Design review of a minibinder against RecX

The starting design was a 72-residue minibinder, two helices joined by an acidic loop, set against the regulatory protein RecX from Candidatus Thiosymbion oneisti. Every structure and binding effect described here was computed, and none was measured.

Target sequence: MILEPDIGRAALKLLASREHSRGELRRKLCACGYAETEVERLIEDLADRGLVSDRRMAETYVDERVRKGFGPVRIRQELCHRGLAEELIESSLGRSTQEWLAALSKAHDKRFGPGRACDAKARAQRARFLEYRGFPAQLIADFLNGKDEF

Starting binder sequence: SNEEEKEAKLKAFIDLIFEVRRLYREEVDEEEEEDDSDDFDPDKALERYSGEFINILERGWDELLDWVKKNQ

In silico complex, binder last:
């Protein structure tokens, strides 16, 4: 399958730049007009050869996004759009509240510094940024309230 | 045999894909750290950086297919 001149070439072009999930490959190759049975057979061959792994993709993606300061709400949406199964997404996001709070704190301090917000407008700005980064509202509130307390 | 050599060439080509991705991931990580934009998309950035390597990989792919045709 991978050595088929048309579909194999199409798949390798997609895989050359980055890893794809099985769902992404299925969607993109079917959109190119390849038959579903042909696409599934190719995806199995790619998986057998290690070019496609949904587990590897989920794990490396989450590690990279957490390191870049993104929270679980956004990372879940990103993994969903990349065609990963819900069970795998949930297991890959399995971190403690303390781990997510550390990621939140790092993203906050990089953007605003470690000090507390000077007024309600500044606090709201920080909350909007952290929400955009994909942290849950309760975690944001707990973090920002903790900075207001001594 | 030809089948053994075909599988070895295919494995070598697949290994090249992973090495290329590793190199471009390092570049994209560096770019993302320098970019203060909230809109940075590492997958799109990776696609930009891989363009030259896509051309190299396509040539290598064409050579592999030509070898297979000649050695059937």
């Amino acid at each position: 399958m991978i050595l088929e001149p048309d579909i194999g070439r199409a798949a390798l072009k997609l895989l050359a730049s980055r890893e794809h999930s099985r769902g992404e490959l299925r969607r993109k190759l079917c959109a190119c007009g390849y038959a579903e049975t042909e696409v599934e057979r190719l995806i199995e061959d790619l998986a057998d050869r290690g070019l496609v792994s949904d587990r590897r993709m989920a794990e490396t993606y989450v590690d990279e996004r957490v390191r870049k300061g993104f929270g679980p709400v956004r990372i879940r949406q990103e993994l969903c759009h990349r065609g990963l199964a819900e069970e795998l997404i949930e297991s890959s996001l399995g971190r403690s509240t303390q781990e997510w709070l550390a990621a939140l704190s790092k993203a906050h301090d990089k953007r605003f510094g470690p000090g507390r917000a000077c007024d309600a407008k500044a606090r709201a700005q920080r909350a909007r940024f952290l929400e955009y980064r994909g942290f849950p509202a309760q975690l944001i509130a707990d973090f920002l309230n903790g900075k207001d307390e001594f | 045999s030809n089948e053994e050599e075909k599988e070895a060439k295919l494995k070598a080509f697949i290994d090249l894909i992973f090495e290329v991705r590793r190199l471009y991931r390092e570049e994209v990580d560096e770019e993302e750290e320098e970019d203060d934009s909230d809109d940075f998309d590492p997958d799109k950035a990776l696609e930009r950086y891989s363009g030259e390597f896509i051309n190299i990989l396509e040539r290598g792919w064409d050579e592999l297919l030509d070898w297979v045709k000649k050695n059937q």

On the binder's first helix, Leu10, Phe13, Ile14, Ile17 and Phe18 covered a nonpolar patch formed by the target's Ile2, Leu12 and Leu51. Binder Arg21 hydrogen-bonded to the backbone of target Leu15, and farther along, Asp29 and Glu32 reached the target's Lys68, with Glu32 also meeting its Arg65. The binder's loop touched target Tyr132. The second helix ran back along the target's N-terminal region, setting Trp61, Leu64 and Leu65 against target Leu3, while Glu58 and Asp62 paired with target Arg9. Each step was compared with the baseline, the best design up to that point.

The first step, S37D, lowered predicted affinity. Ser37, in the binder's loop, had no steady partner, and the aspartate formed a salt bridge with target Arg27. However, the binder shifted on the target, losing the contact of Ile17 with target Leu51 and the pairing of Glu32 with target Lys68. The new bridge apparently did not repay the rearrangement.

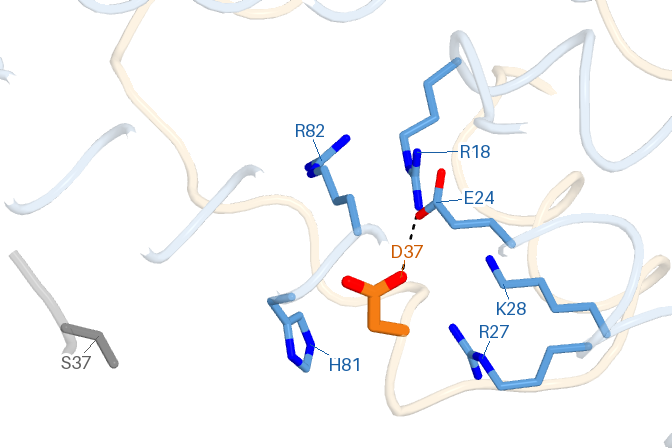
S37D with the old binder laid onto the new pose, showing the old side chain in gray, the new one in orange and target residues, including Arg27, Lys28 and Arg82, in blue. Dashes in these pictures mark polar contacts in a single prediction; only those that persist from model to model count as bonds in the text.

D38S/I54A was predicted to destabilize the complex. In the binder's loop, Ser38 still lay against target Tyr132, but its backbone hydrogen bond moved from that residue to target Arg74. On the second helix, Ile54 had grazed the target's Lys13 and Ala16, which alanine did not. Either the lost charge or the lost bulk could have been responsible.

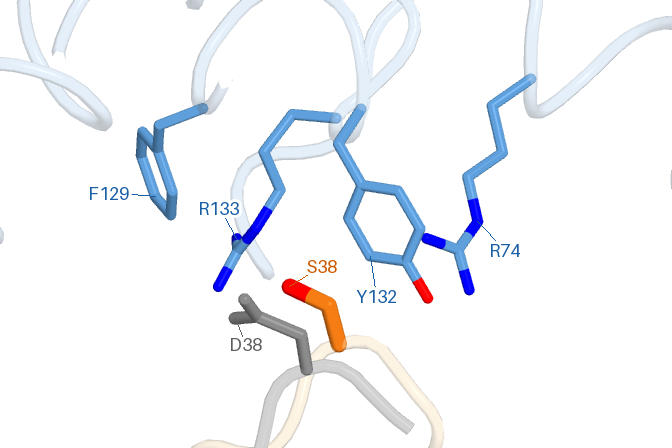
D38S near target Arg74, Phe129, Tyr132 and Arg133.

With D39S/L64S, predicted affinity fell sharply, and no reliable binding pose emerged. Binder Asp39 had only brushed target Tyr132, whereas Leu64, near the end of the second helix, had rested on target Leu3. Replacing that nonpolar contact with a small polar group was the likelier cause, although the pair did not isolate it.

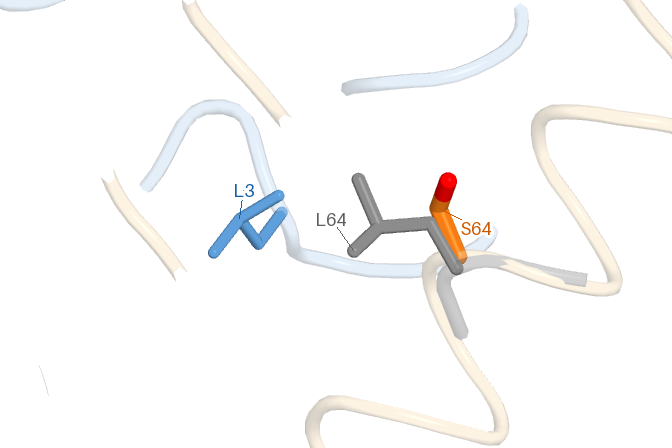
L64S beside target Leu3.

L64R, made alone, was expected to hurt badly and also left the binder without a dependable pose. Arginine put a charge where leucine had met target Leu3. Together with the serine variant, this suggested that binder position 64 needed a hydrophobic side chain.

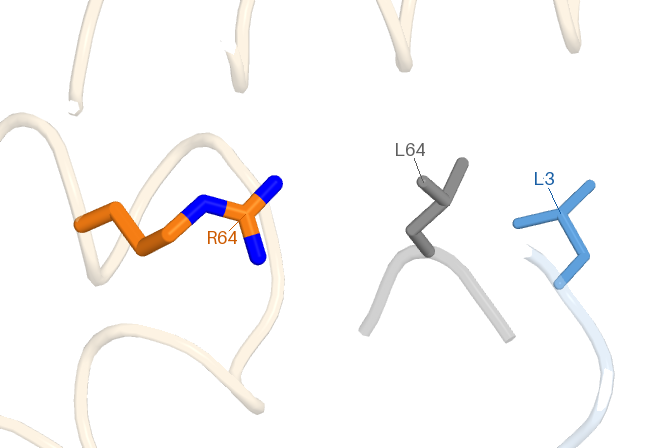
L64R laid onto the earlier design's pose, with target Leu3.

E27L/E58D raised predicted affinity and became the baseline. Binder position 27, on the first helix, had no steady target contact before or after. At position 58, aspartate kept the salt bridges to the target's Arg9 and Lys13 but no longer packed against them. The first helix also settled differently: Ile17 left target Leu51 for Leu12 and Ala16, and Arg21 added a backbone-to-backbone hydrogen bond with target Ala16. The shorter acid may have allowed a closer fit, or leucine may have steadied the helix, so neither edit could take the credit alone.

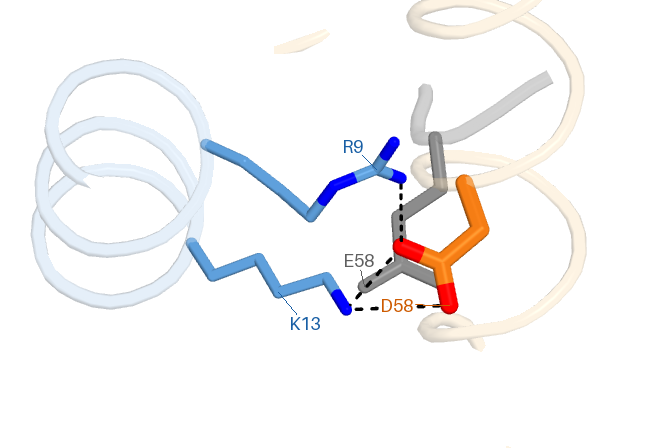
E58D with target Arg9 and Lys13.

Predicted affinity was far lower for E7R/D29Y, which gave no trustworthy pose. Both edits removed a salt bridge from the binder's first helix, Glu7's with target Arg49 and Asp29's with target Lys68. Arg7 would also have faced a like charge. The result fitted a need for acids opposite these basic residues, without showing which mattered more.

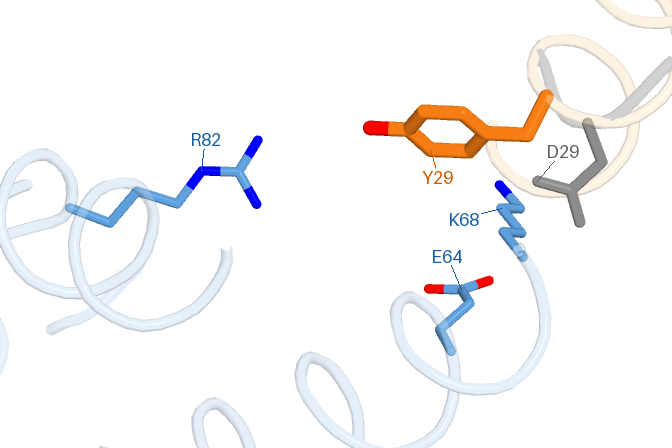
D29Y laid onto the earlier design's pose, with target Glu64, Lys68 and Arg82.

Y24M/R25Y left predicted affinity about the same and was not kept. On the binder's first helix, Tyr24 had lain on the target's Ala16 and Ser17, and methionine made no steady contact. Arg25 gave up a salt bridge with target Glu64, but the tyrosine replacing it leaned on target Arg18 and hydrogen-bonded to the backbone of target Glu19. Gains and losses may simply have cancelled.

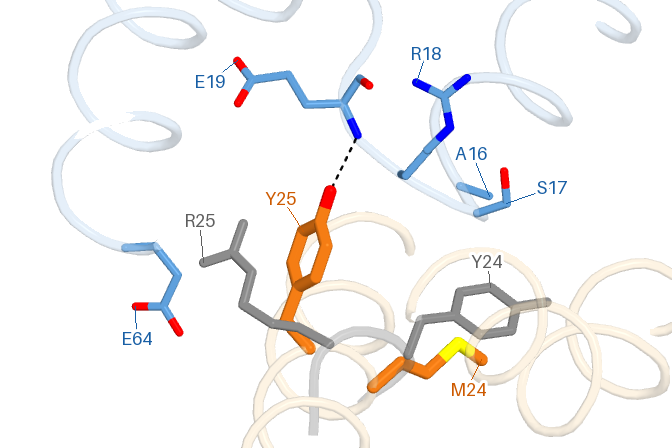
Y24M/R25Y with target Ala16, Ser17, Arg18, Glu19 and Glu64.

F13L was predicted to destabilize the complex severely. Phe13, on the binder's first helix, had packed against target Leu12, and leucine lost that contact. Farther along, Tyr24 came away from the target and Arg21 lost its backbone bond to target Ala16. Hydrophobicity alone was evidently not enough, and the ring's size probably helped seat the whole helix.

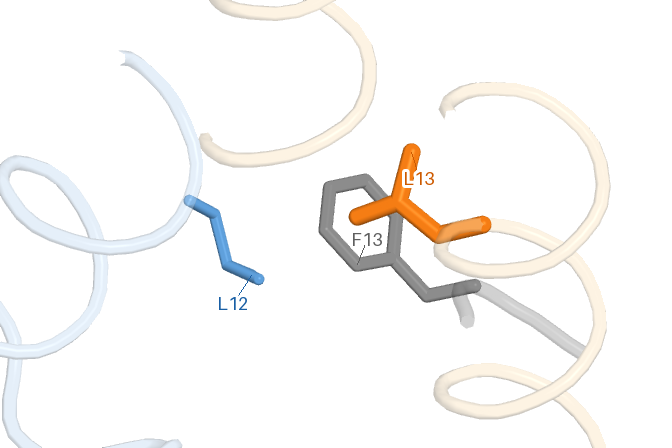
F13L beside target Leu12.

The charge reversal E32R was expected to hurt. Glu32, at the end of the binder's first helix, had bridged the target's Arg65 and Lys68, whereas arginine sat close to Arg65 with the same charge. Binder Asp29 also lost target Lys68, and the loop lost its backbone hydrogen bonds to target Tyr132. Repulsion from this basic patch was the natural explanation.

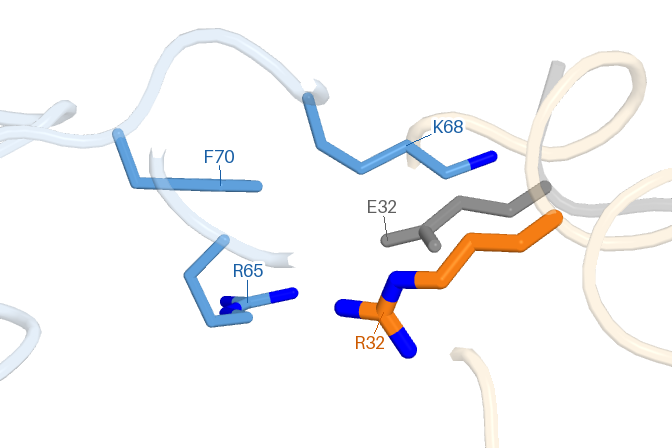
E32R with target Arg65, Lys68 and Phe70.

R21K/W61F gave much lower predicted affinity, with no convincing pose. Binder Arg21 had hydrogen-bonded to the backbone of the target's Leu15 and Ala16 while lying against its Arg18 and Glu19. Binder Trp61 had nestled among the target's Leu3, Gly8, Arg9 and Leu12 and hydrogen-bonded to the backbone of its Pro5. Both edits looked conservative, but lysine lacks arginine's broad hydrogen-bonding group, and phenylalanine is smaller than tryptophan and has no ring NH. Either loss might have been enough.

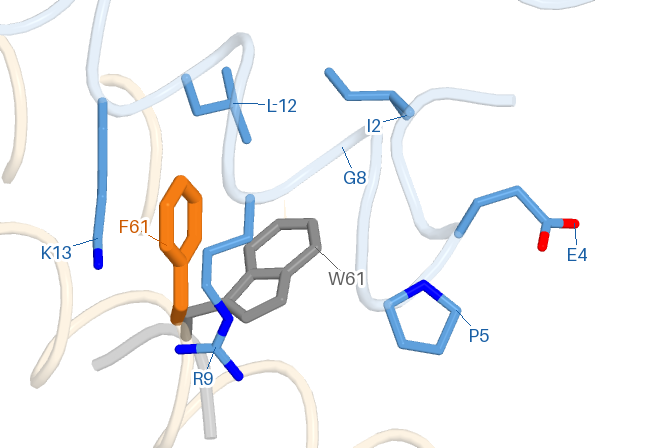
W61F laid onto the earlier design's pose, with target residues including Pro5, Gly8, Arg9 and Leu12.

For D29E/I54V, the prediction was essentially unchanged, and the baseline stayed. The longer acid at binder position 29 formed its salt bridge with target Arg67 instead of Lys68, while still touching Lys68. Binder Val54 grazed target Lys13 as isoleucine had. The loop's backbone bonds to target Tyr132 disappeared without a net cost, which suggested that they were not essential.

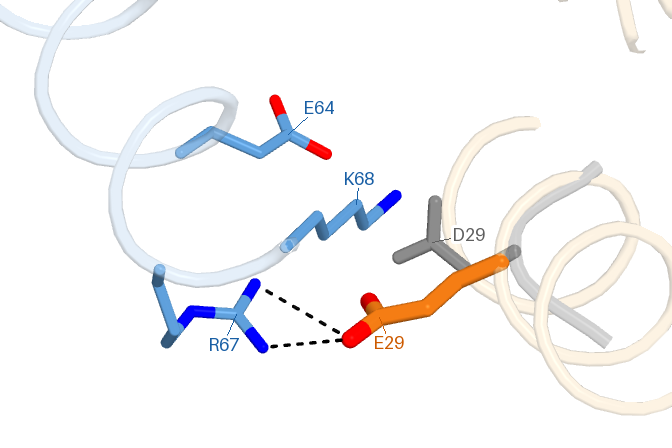
D29E with target Glu64, Arg67 and Lys68.

D29K lowered predicted affinity. The binder lost the salt bridge from this position to target Lys68, and the lysine sat near the positive charge of target Arg67. Binder Asp43 also parted from target Arg82. Although the target's acidic Glu64 was nearby, the variants at position 29 together suggested that the basic neighbours dominated and favored an acid.

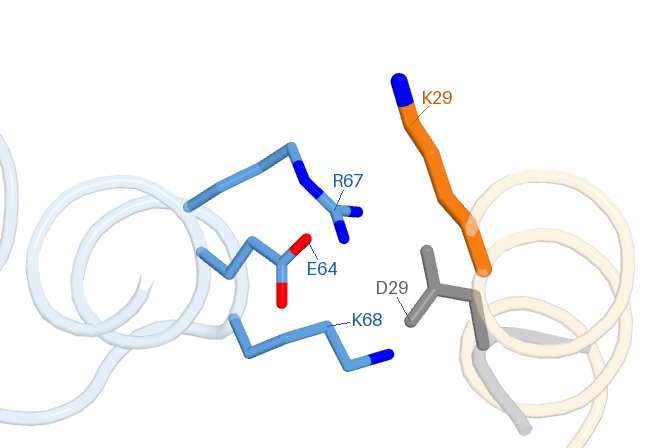
D29K with target Glu64, Arg67 and Lys68.

Y24G/D58W was predicted to destabilize the complex. Glycine removed the binder's contact with target Ala16 and Ser17, and it tends to weaken a helix. Binder Trp58 spread over the target's Arg9, Leu12 and Lys13, but at the price of the aspartate's salt bridges. The added packing did not appear to cover the combined losses, whose shares could not be separated.

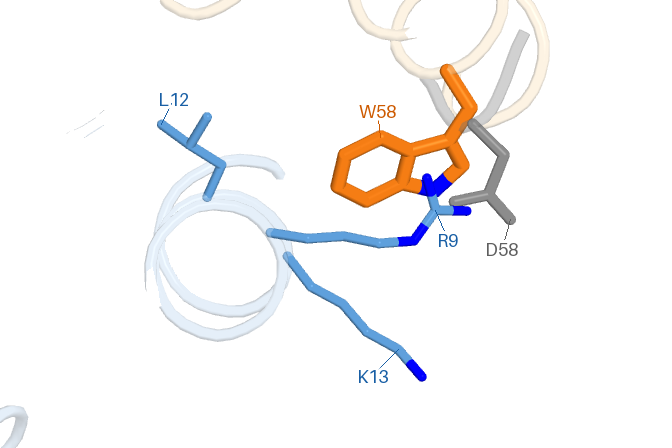
D58W with target Arg9, Leu12 and Lys13.

D62Y made no clear difference to predicted affinity and was not carried forward. On the binder's second helix, a salt bridge with target Arg9 gave way to a ring lying against the same arginine. That may have been an even trade, particularly with binder Asp58 still supplying a countercharge.

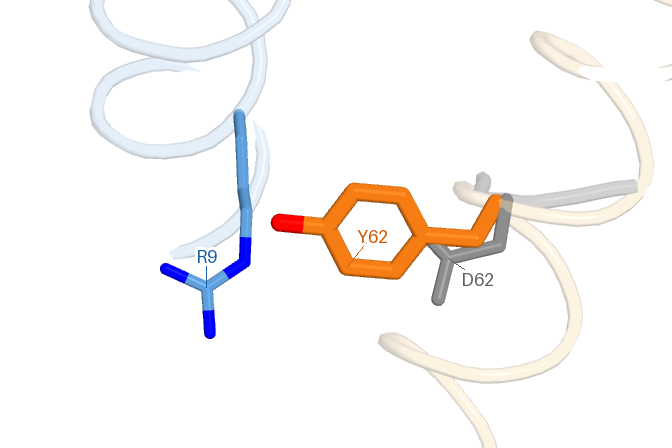
D62Y beside target Arg9.

Predicted affinity dropped with F40W. Phe40, in the binder's loop, had only skimmed target Arg74, and tryptophan found no steady partner. Binder Asp39 lost its backbone bond to target Tyr132, but that had also happened in steps with no net effect. The contacts did not explain this result.

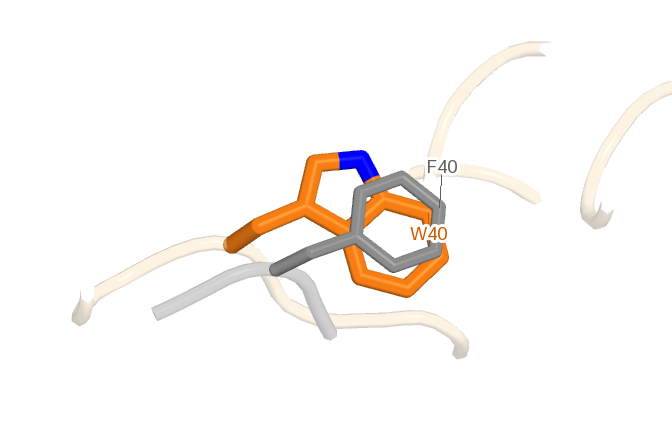
F40W, with no target residue close enough to be drawn.

Y24E was expected to hurt greatly. The binder's contact with target Ala16 and Ser17 vanished, along with Arg21's backbone bond to Ala16. The methionine variant had lost these too without a net penalty, though it came with a new tyrosine next door. The inference was that position 24 suited a bulky, uncharged side chain, and that a carboxylate there cost more than the missing contact alone.

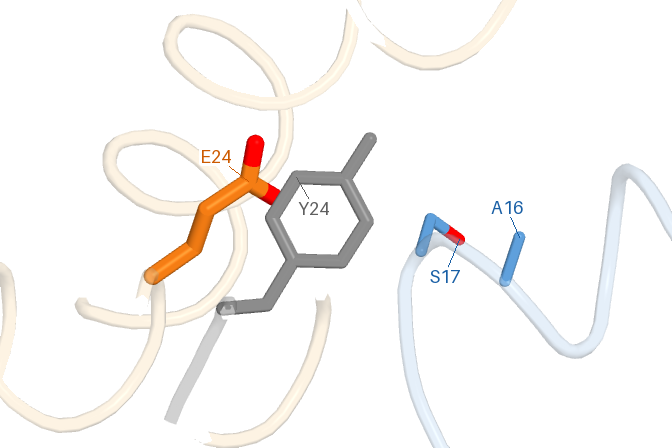
Y24E with target Ala16 and Ser17.

P42E was predicted to stabilize the complex and joined the baseline. Pro42, at the start of the binder's second helix, had no steady target contact, while glutamate came just within reach of the target's Arg18 and Arg82. Binder Leu57 also regained its contact with target Ala16. The new contacts were light, so the benefit may have come from general attraction to the arginines or from a change in how the helix began.

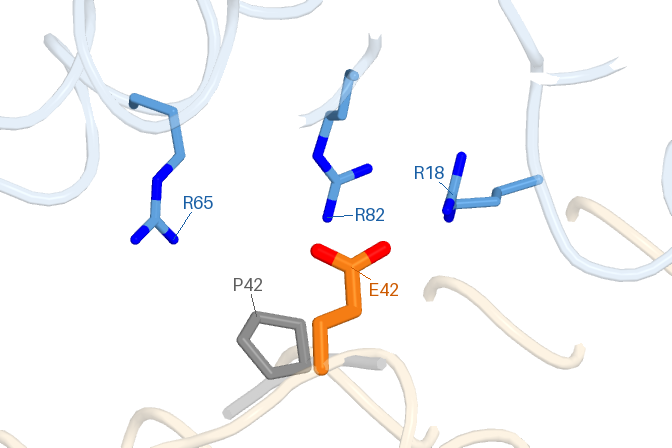
P42E with target Arg18, Arg65 and Arg82.

L46I gave higher predicted affinity and was kept as well. On the binder's second helix, isoleucine lay against the target's Ser17 and Arg18, just as leucine had. Elsewhere, binder Glu32 exchanged target Lys68 for Arg74, and binder Ser37 gained a backbone hydrogen bond to target Tyr132. The branched side chain may have adjusted the fit, but the local contacts offered no explanation.

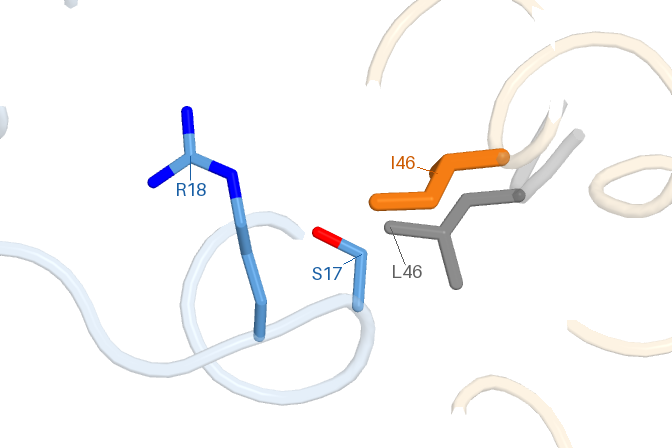
L46I with target Ser17 and Arg18.

The best design overall carried E27L/P42E/L46I/E58D. Its predicted affinity was far higher than that of the start, and its interface was modelled with confidence. In that model, binder Glu42 formed a salt bridge with target Arg82, and binder Glu33 formed one with target Lys110.

Final binder sequence: SNEEEKEAKLKAFIDLIFEVRRLYRELVDEEEEEDDSDDFDEDKAIERYSGEFINILDRGWDELLDWVKKNQ

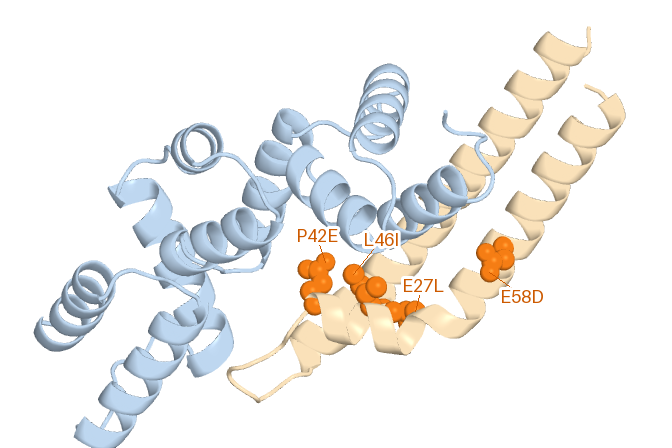
The whole final complex, with the target in pale blue, the binder in pale orange and the side chains that differ from the start as orange spheres.

The predictions favored a binder that covered the target's nonpolar N-terminal surface with well-fitted side chains. The clearest cases were phenylalanine at binder position 13, against target Leu12, and leucine at 64, against target Leu3. A bulky, uncharged residue suited position 24, over the target's Ala16 and Ser17, and isoleucine was preferred to leucine at 46. Binder Arg21 and Trp61, which combined packing with hydrogen bonds to the target's backbone, were best left in place, although they were only tested together.

Around that core, the predictions favored acids facing the target's basic residues: binder positions 29 and 32 toward the Arg65 and Lys68 patch, and 42 toward Arg82. With less direct evidence, the same held for 58 toward target Arg9 and Lys13, and for 7 toward target Arg49. Binder position 62 accepted either aspartate or tyrosine. The changes to avoid were positive charge at 29 or 32, a polar or charged residue at 64, an acid at 24 and a smaller side chain at 13. None of the loop edits helped, and the acid at 37 showed that a new salt bridge could be a poor bargain when the binder's pose shifted with it.